A phenylalanine near the C-terminus, flanked by a leucine and a glutamate, is the most distinctive residue of this site on the SUKH-4 immunity protein of a Streptomyces toxin-antitoxin system. The starting binder was a helical miniprotein of 67 residues.

Target sequence: MGDTYSPIPELNLLKEFDDECTDFYSPGFELREYGEGFWLDSENSEFDDRVIPFAQATMSGSLYALWRSDGRADLATLPVLFLGDEGDLYVVAHNLRDLFWDLLDEEFDGPAPTRQTYLDTRHAYLTWLKRNFGPTAPTFERSPMEEHGWRFVDWLLSVGEEDAADVVIENLDLFEVPRPA

Starting binder: MSRSQRAKRLLENMMAEHPDKAEEIEAMIALVSSGEPVPALRALKKLKDKYGDEYDYYFEELRKLMR

The two are predicted to dock like this:
């Protein structure tokens, strides 16, 4: 008998849906082995211990990962990171449920009948999403970067990832998110 | 309309008003269409920083779509 896909019930639910799919339900999104992969061939064990990849985010191979910022038991509530295959880095979602709804905000702009198959798969995904996580997307007063970005910078610096921290700071400046007092 | 569709239309409107920057704006549209909106916003910020007020509206609207 094999282990479950992940220690996270929400990801295991998505894995079950994903296993039945033969097409994308979000462009470039593909579940990967939980906890596998190193961002840009990282060799920093402190970073790798708390940044947990679980999915391809783009056709080019960028990743979604959980940031295990603390010792919380409910891992589905951890912030989600975008790990760019060219080195971009930011907090993309407040948690997994936020990400799952955000996946619907991407469009595959392919020709028919490829587009029709894709639209059918997205309808199935939306139906699955509502059945498992409720009828509407969660709402937040602050964006993921406003909520988590500067704490992520501080953590990156604490583990010696100065270049990565600079990338996140550049994104915080881009989104005009000032450092909290 | 999805955030990606709104971002694409915003950039298409910008390209119509600034045809002298069409190549740069087409690159931004390609980025948004491929699910990479942050690099597109960064490129637009460079236009805004270099050429000023005529790009302010588009930068602010694209940034709002990504919040």
């Amino acid at each position: 008998m094999g282990d479950t896909y992940s220690p996270i019930p929400e990801l295991n639910l998505l894995k079950e849906f994903d296993d039945e799919c033969t097409d994308f339900y979000s462009p470039g999104f593909e579940l990967r082995e939980y906890g596998e992969g190193f961002w840009l061939d990282s060799e920093n064990s402190e970073f790798d211990d708390r940044v947990i990849p679980f999915a391809q985010a783009t056709m080019s191979g960028s990743l979604y990962a959980l940031w295990r910022s603390d010792g919380r038991a409910d891992l589905a509530t951890l912030p989600v990171l975008f790990l760019g295959d060219e080195g971009d880095l930011y907090v993309v979602a407040h948690n997994l449920r936020d990400l799952f709804w955000d996946l619907l905000d991407e469009e595959f702009d392919g020709p028919a009948p490829t587009r029709q198959t894709y639209l059918d798969t997205r309808h199935a995904y939306l139906t699955w999403l509502k059945r498992n996580f409720g009828p509407t997307a969660p709402t937040f007063e602050r964006s993921p970067m406003e909520e988590h970005g500067w704490r992520f910078v501080d953590w990156l610096l604490s583990v010696g990832e100065e270049d990565a921290a600079d990338v996140v700071i550049e994104n915080l400046d881009l989104f005009e998110v000032p450092r909290p007092a | 309309m999805s955030r990606s569709q709104r971002a694409k239309r915003l950039l298409e409107n910008m390209m119509a008003e600034h045809p002298d920057k069409a190549e740069e704006i087409e690159a931004m549209i390609a980025l948004v269409s491929s699910g990479e909106p942050v690099p597109a916003l960064r490129a637009l910020k460079k236009l805004k920083d270099k050429y000023g007020d005529e790009y302010d509206y588009y930068f602010e609207e694209l940034r709002k779509l990504m919040r």

All structures and binding effects described here were computed, not measured. Each variant was made from the best design so far, the template, and compared with it. The first template was the starting binder, which the prediction could not place reliably on the target.

R3Y, in the binder's first helix, left predicted binding essentially unchanged. It traded a positive charge for an aromatic ring, but neither version docked convincingly, so there were no trustworthy contacts to compare.

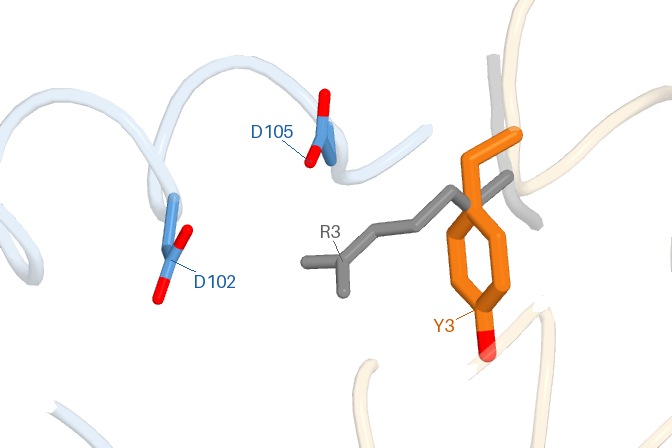
R3Y near target D102 and D105, with the old side chain in gray, the new one in orange and target residues in blue. Only one of the repeated predictions is pictured each time, with dashes for its possible hydrogen bonds; the discussion ignores those that don't recur across predictions.

V38P, in helix 3, was predicted to weaken binding. The binder's position remained uncertain, so contacts offered no explanation. Proline lacks a backbone NH and restricts the chain, which may have been awkward here.

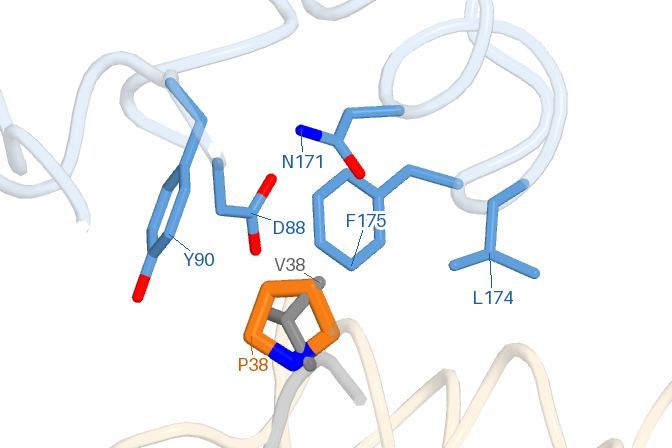
V38P with target D88, Y90, N171, L174 and F175.

With E60Q, in helix 4, predicted binding stayed about the same. Removing a negative charge can help against an acidic target, but this substitution did not produce a defined binding mode.

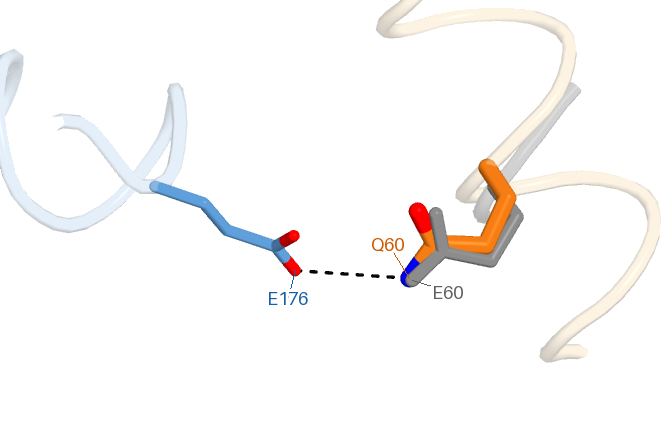
E60Q beside target E176.

The pair L41H and R67T underperformed in silico. A helix 3 leucine became more polar and the binder's last residue lost its charge. With the complex still unresolved, neither could be singled out as the cause.

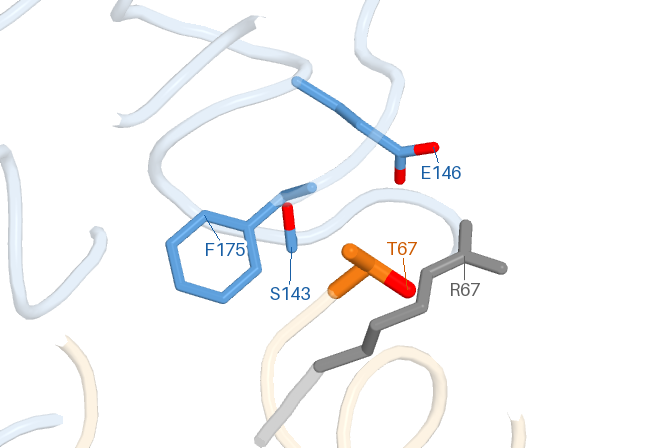
R67T with target S143, E146 and F175.

Combining E60D and R63A in helix 4 also reduced predicted binding. This variant shortened an acid and removed a base, making the binder more negative. That could be unhelpful here, though there was again no dependable placement to check it against.

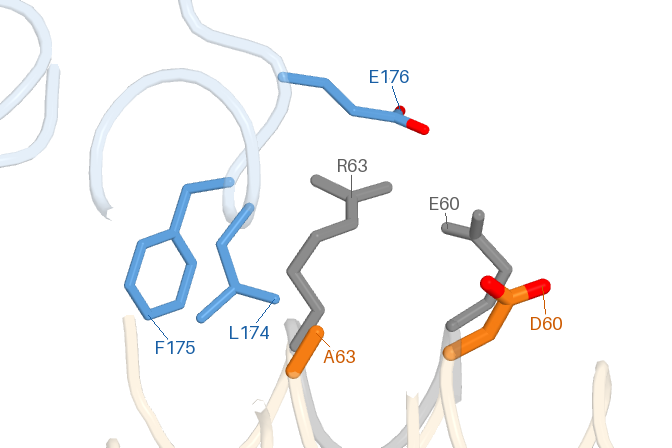
R63A and E60D near target L174, F175 and E176.

S34Q together with E36K was predicted to strengthen binding, and the binder now settled into a defined position. Q34, in helix 2, only grazed target T58, M59 and E106, while K36, in the following loop, rested against target T58 and F82. Reversing the charge at 36 plausibly suited the acidic surface, although the two substitutions were not tested separately. Both went into the template.

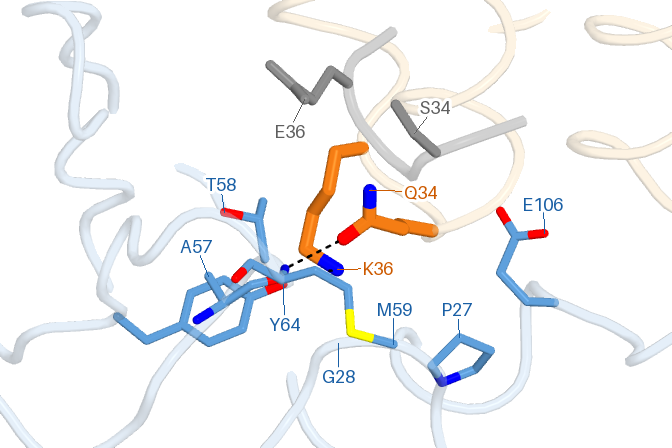
E36K and S34Q with target residues including T58, M59, Y64 and E106.

K36W was expected to be a weaker binder than this new template. The lysine's contacts with target T58 and F82 went, along with any reliable docking. A large ring might seem a natural partner for F82, but the result suggested that this spot preferred a slim, charged side chain.

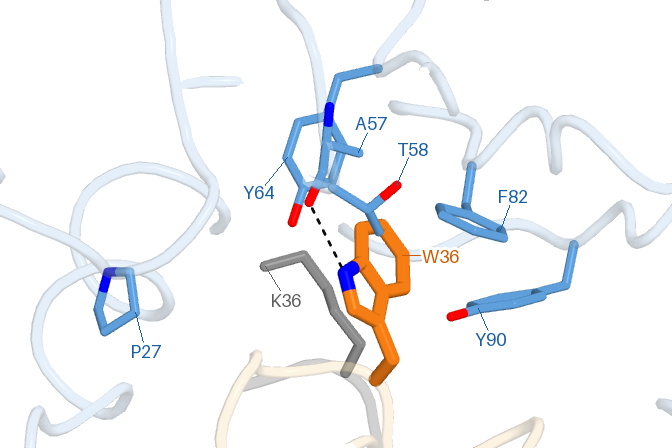
K36W among target T58, Y64, F82 and Y90.

A7Q, in helix 1, improved predicted binding by a large margin. Neither alanine nor glutamine had a persistent contact with the target, and the gains appeared elsewhere. Binder S2 lay against target D105, S4 hydrogen-bonded to the backbone of target E107, and R67 did the same with target V92. The effect was presumably indirect, perhaps through the way helix 1 sat in the fold. Q7 was carried forward.

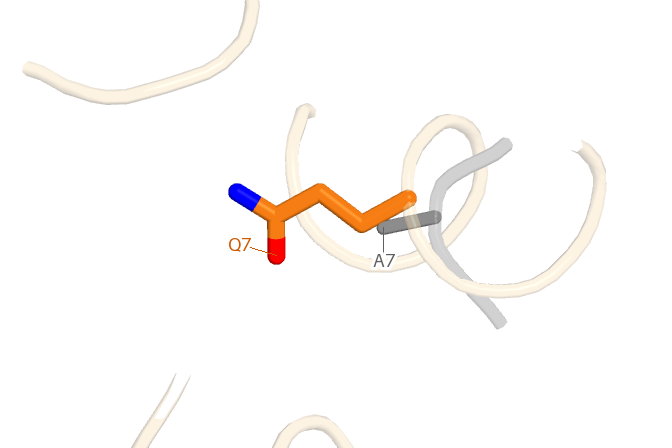
A7Q, with no target residue close enough to be drawn.

Predicted binding fell sharply with K36E plus R42E. In the template, K36 now hydrogen-bonded to target S60 and formed a salt bridge with D85, while R42, in helix 3, paired with target D88 and hydrogen-bonded to N171. The variant had no credible docked position. Putting acids opposite acids probably turned attraction into repulsion, though each substitution's share was unknown.

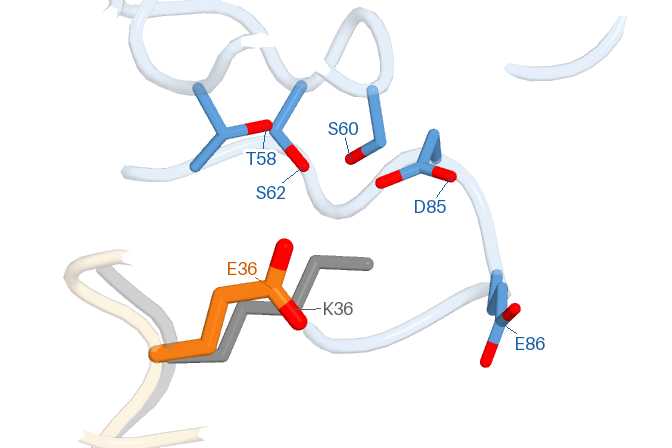
K36E, with the variant laid onto the earlier design's pose, near target S60, D85 and E86.

K36A with R67G likewise underperformed badly in silico. Besides the lysine's links to target S60 and D85, it removed an arginine that had bonded to the backbone of target V92, formed salt bridges with D98 and D102, and leaned on D102. The binder again lost its defined position. No acid was introduced, so simply removing this pair of basic side chains seemed enough to undo the complex.

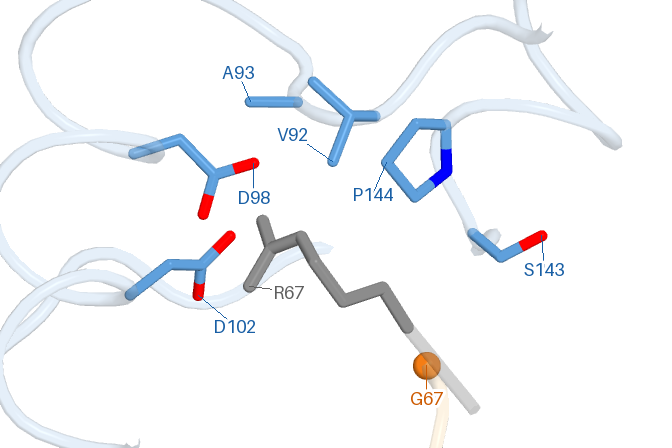
R67G with target residues including V92, D98 and D102.

S33T, in helix 2, was predicted to weaken binding greatly. The serine had hydrogen-bonded to target D109, whereas threonine made no lasting contact. Binder S4 and Q5 also lost hold of target E107, and R63 came away from target E176. Threonine keeps the hydroxyl, but its branching methyl group may have disturbed the fit enough to shift the binder.

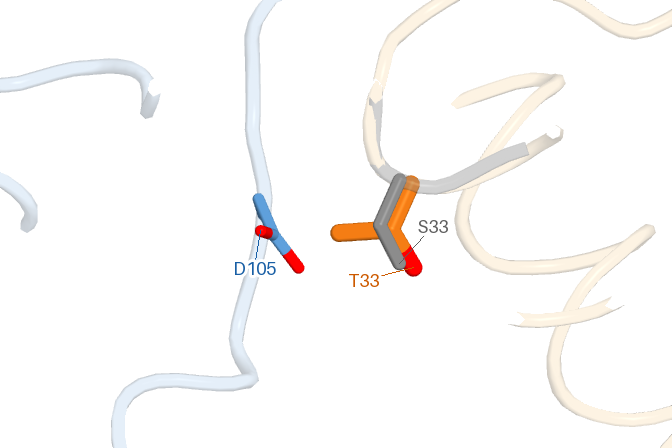
S33T, with the old binder laid onto the new pose, near target D105.

V38W reduced predicted binding. Valine had nestled against target Y90 and F175. Tryptophan kept both and reached M145 and N171 too, while binder R63 gained a hydrogen bond to the backbone of target L174. However, the binder-to-target links from S4 to E107, K36 to S60 and R42 to D88 were lost. The larger ring apparently bought local packing at the expense of polar contacts elsewhere.

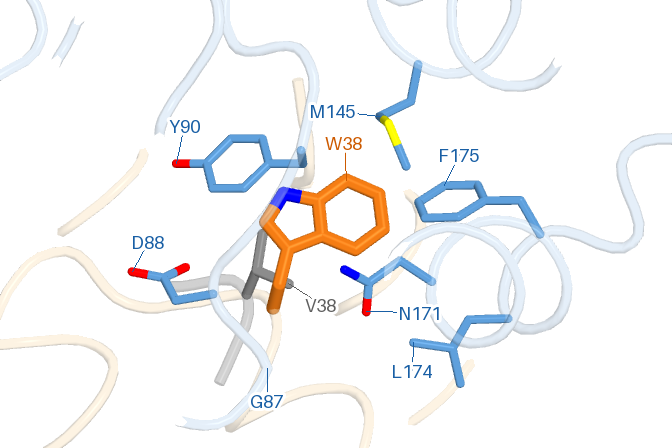
V38W with target residues including Y90, M145, N171 and F175.

K36R was expected to be a weaker binder as well. Arginine kept the salt bridge to target D85, bonded to its backbone and added a bridge to D88, but gave up S60. Binder R42 lost its own bridge to D88 and bonded to the backbone of target G87. Binder P39 moved against D88, and the S4 backbone link to target E107 gave way to one with D105. Positive charge alone was evidently insufficient, possibly because R36 competed with R42 for D88.

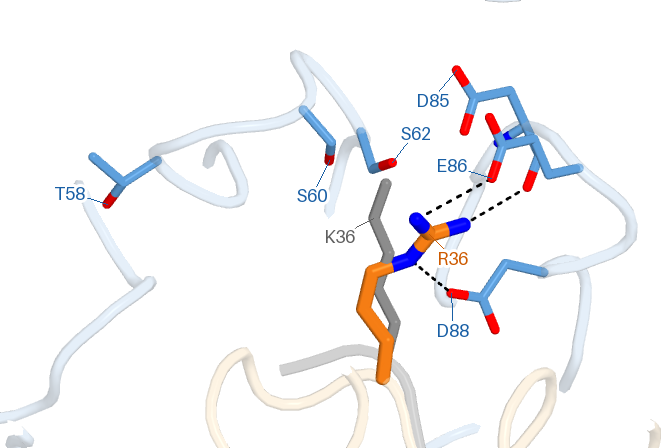
K36R with target residues including S60, D85 and D88.

Another lysine-to-arginine substitution, K8R in helix 1, made no real difference to predicted binding. The lysine had only brushed target D109, and arginine found no regular partner, as would fit a peripheral position. Binder P39 gained contact with target D88, to no clear benefit, and K8 stayed.

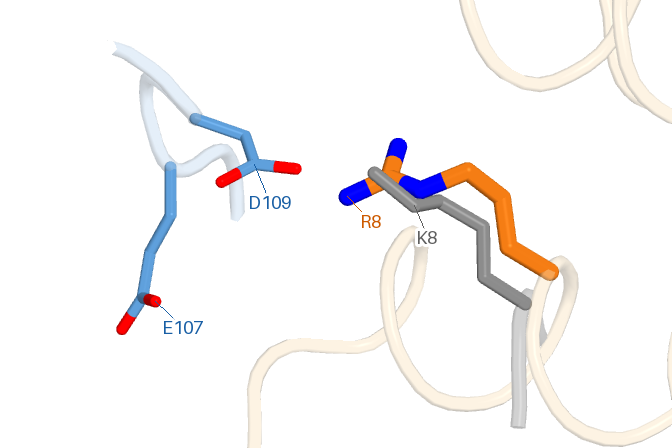
K8R near target E107 and D109.

S4N, in helix 1, outperformed the template in silico. Serine had made a backbone-to-backbone hydrogen bond with target D105 and another to the backbone of E107. Asparagine kept the E107 bond and, in place of the D105 one, hydrogen-bonded to E106 and lay against it. Binder S2 also came to rest on E106, and R3 formed a salt bridge with it. The longer amide seemed to draw this target glutamate into the interface, and N4 joined the template.

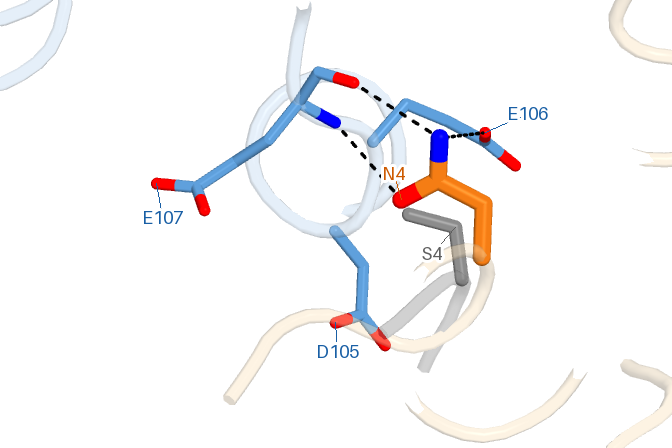
S4N with target D105, E106 and E107.

With P39S, in helix 3, predicted binding was greatly reduced. Proline had made only glancing contact with target D88, whereas serine hydrogen-bonded to it, and binder R42 gained contacts with target G87. Yet N4 lost its grip on target E106 and E107. Proline's rigidity near the start of the helix may have maintained an orientation worth more than the new bond.

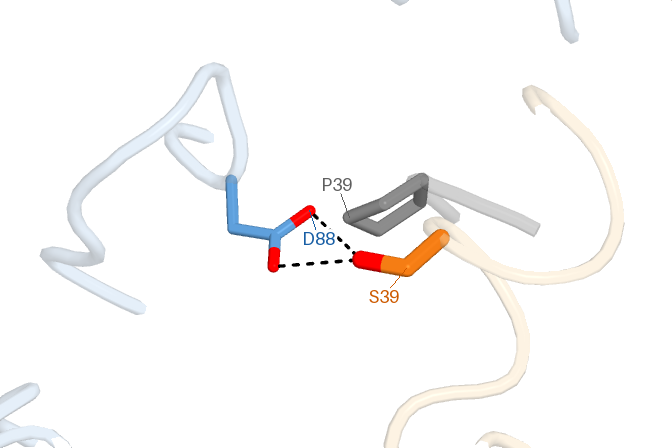
P39S beside target D88.

E60K left predicted binding about where it was. The glutamate had sat close to the like-charged target E176. Lysine removed that apparent repulsion but formed no stable contact of its own. As with E60Q earlier, the charge here seemed to matter little, and the template was kept.

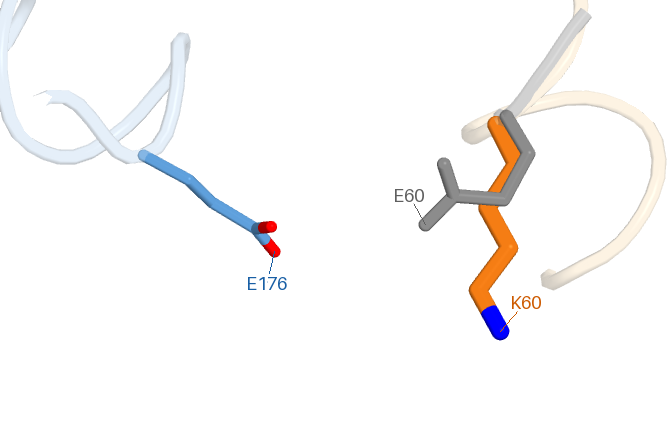
E60K near target E176.

The best design overall was therefore the S4N variant, which carried S4N, A7Q, S34Q and E36K. It had a confidently modelled interface and was expected to be a much stronger binder than the start.

Final binder: MSRNQRQKRLLENMMAEHPDKAEEIEAMIALVSQGKPVPALRALKKLKDKYGDEYDYYFEELRKLMR

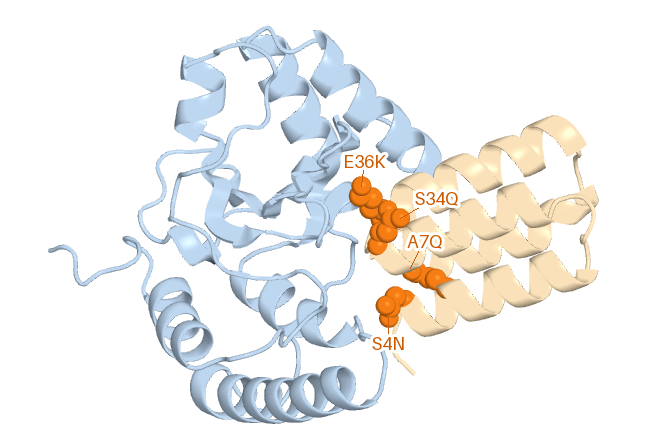
The final complex, with the target in pale blue, the binder in pale orange and the side chains that differ from the start as orange spheres.

The predictions favored a binder that covered a hydrophobic patch and met the surrounding acids with well-placed basic and polar groups. Binder V38, L41, K45, F59 and M66 together covered target Y90, L174 and F175, with a compact side chain preferred to tryptophan at 38. Lysine was the best residue tried at 36, facing target S60 and D85. Binder R67 engaged target D98 and D102, R63 paired with E176, and R42 ended up against E170 and L174, although these arginines were only ever replaced alongside other substitutions. At the binder's N-terminus, R3 and the amide of N4 held the target's acidic stretch from D102 to E107.

The models also favored Q7, S33 and P39, whose influence reached well beyond their own sparse contacts, while positions 8 and 60 tolerated the substitutions tried singly. They disfavored stripping or reversing the basic anchors, adding bulk at 36 or 38, and gaining a local contact at the cost of the N-terminal hold on the target.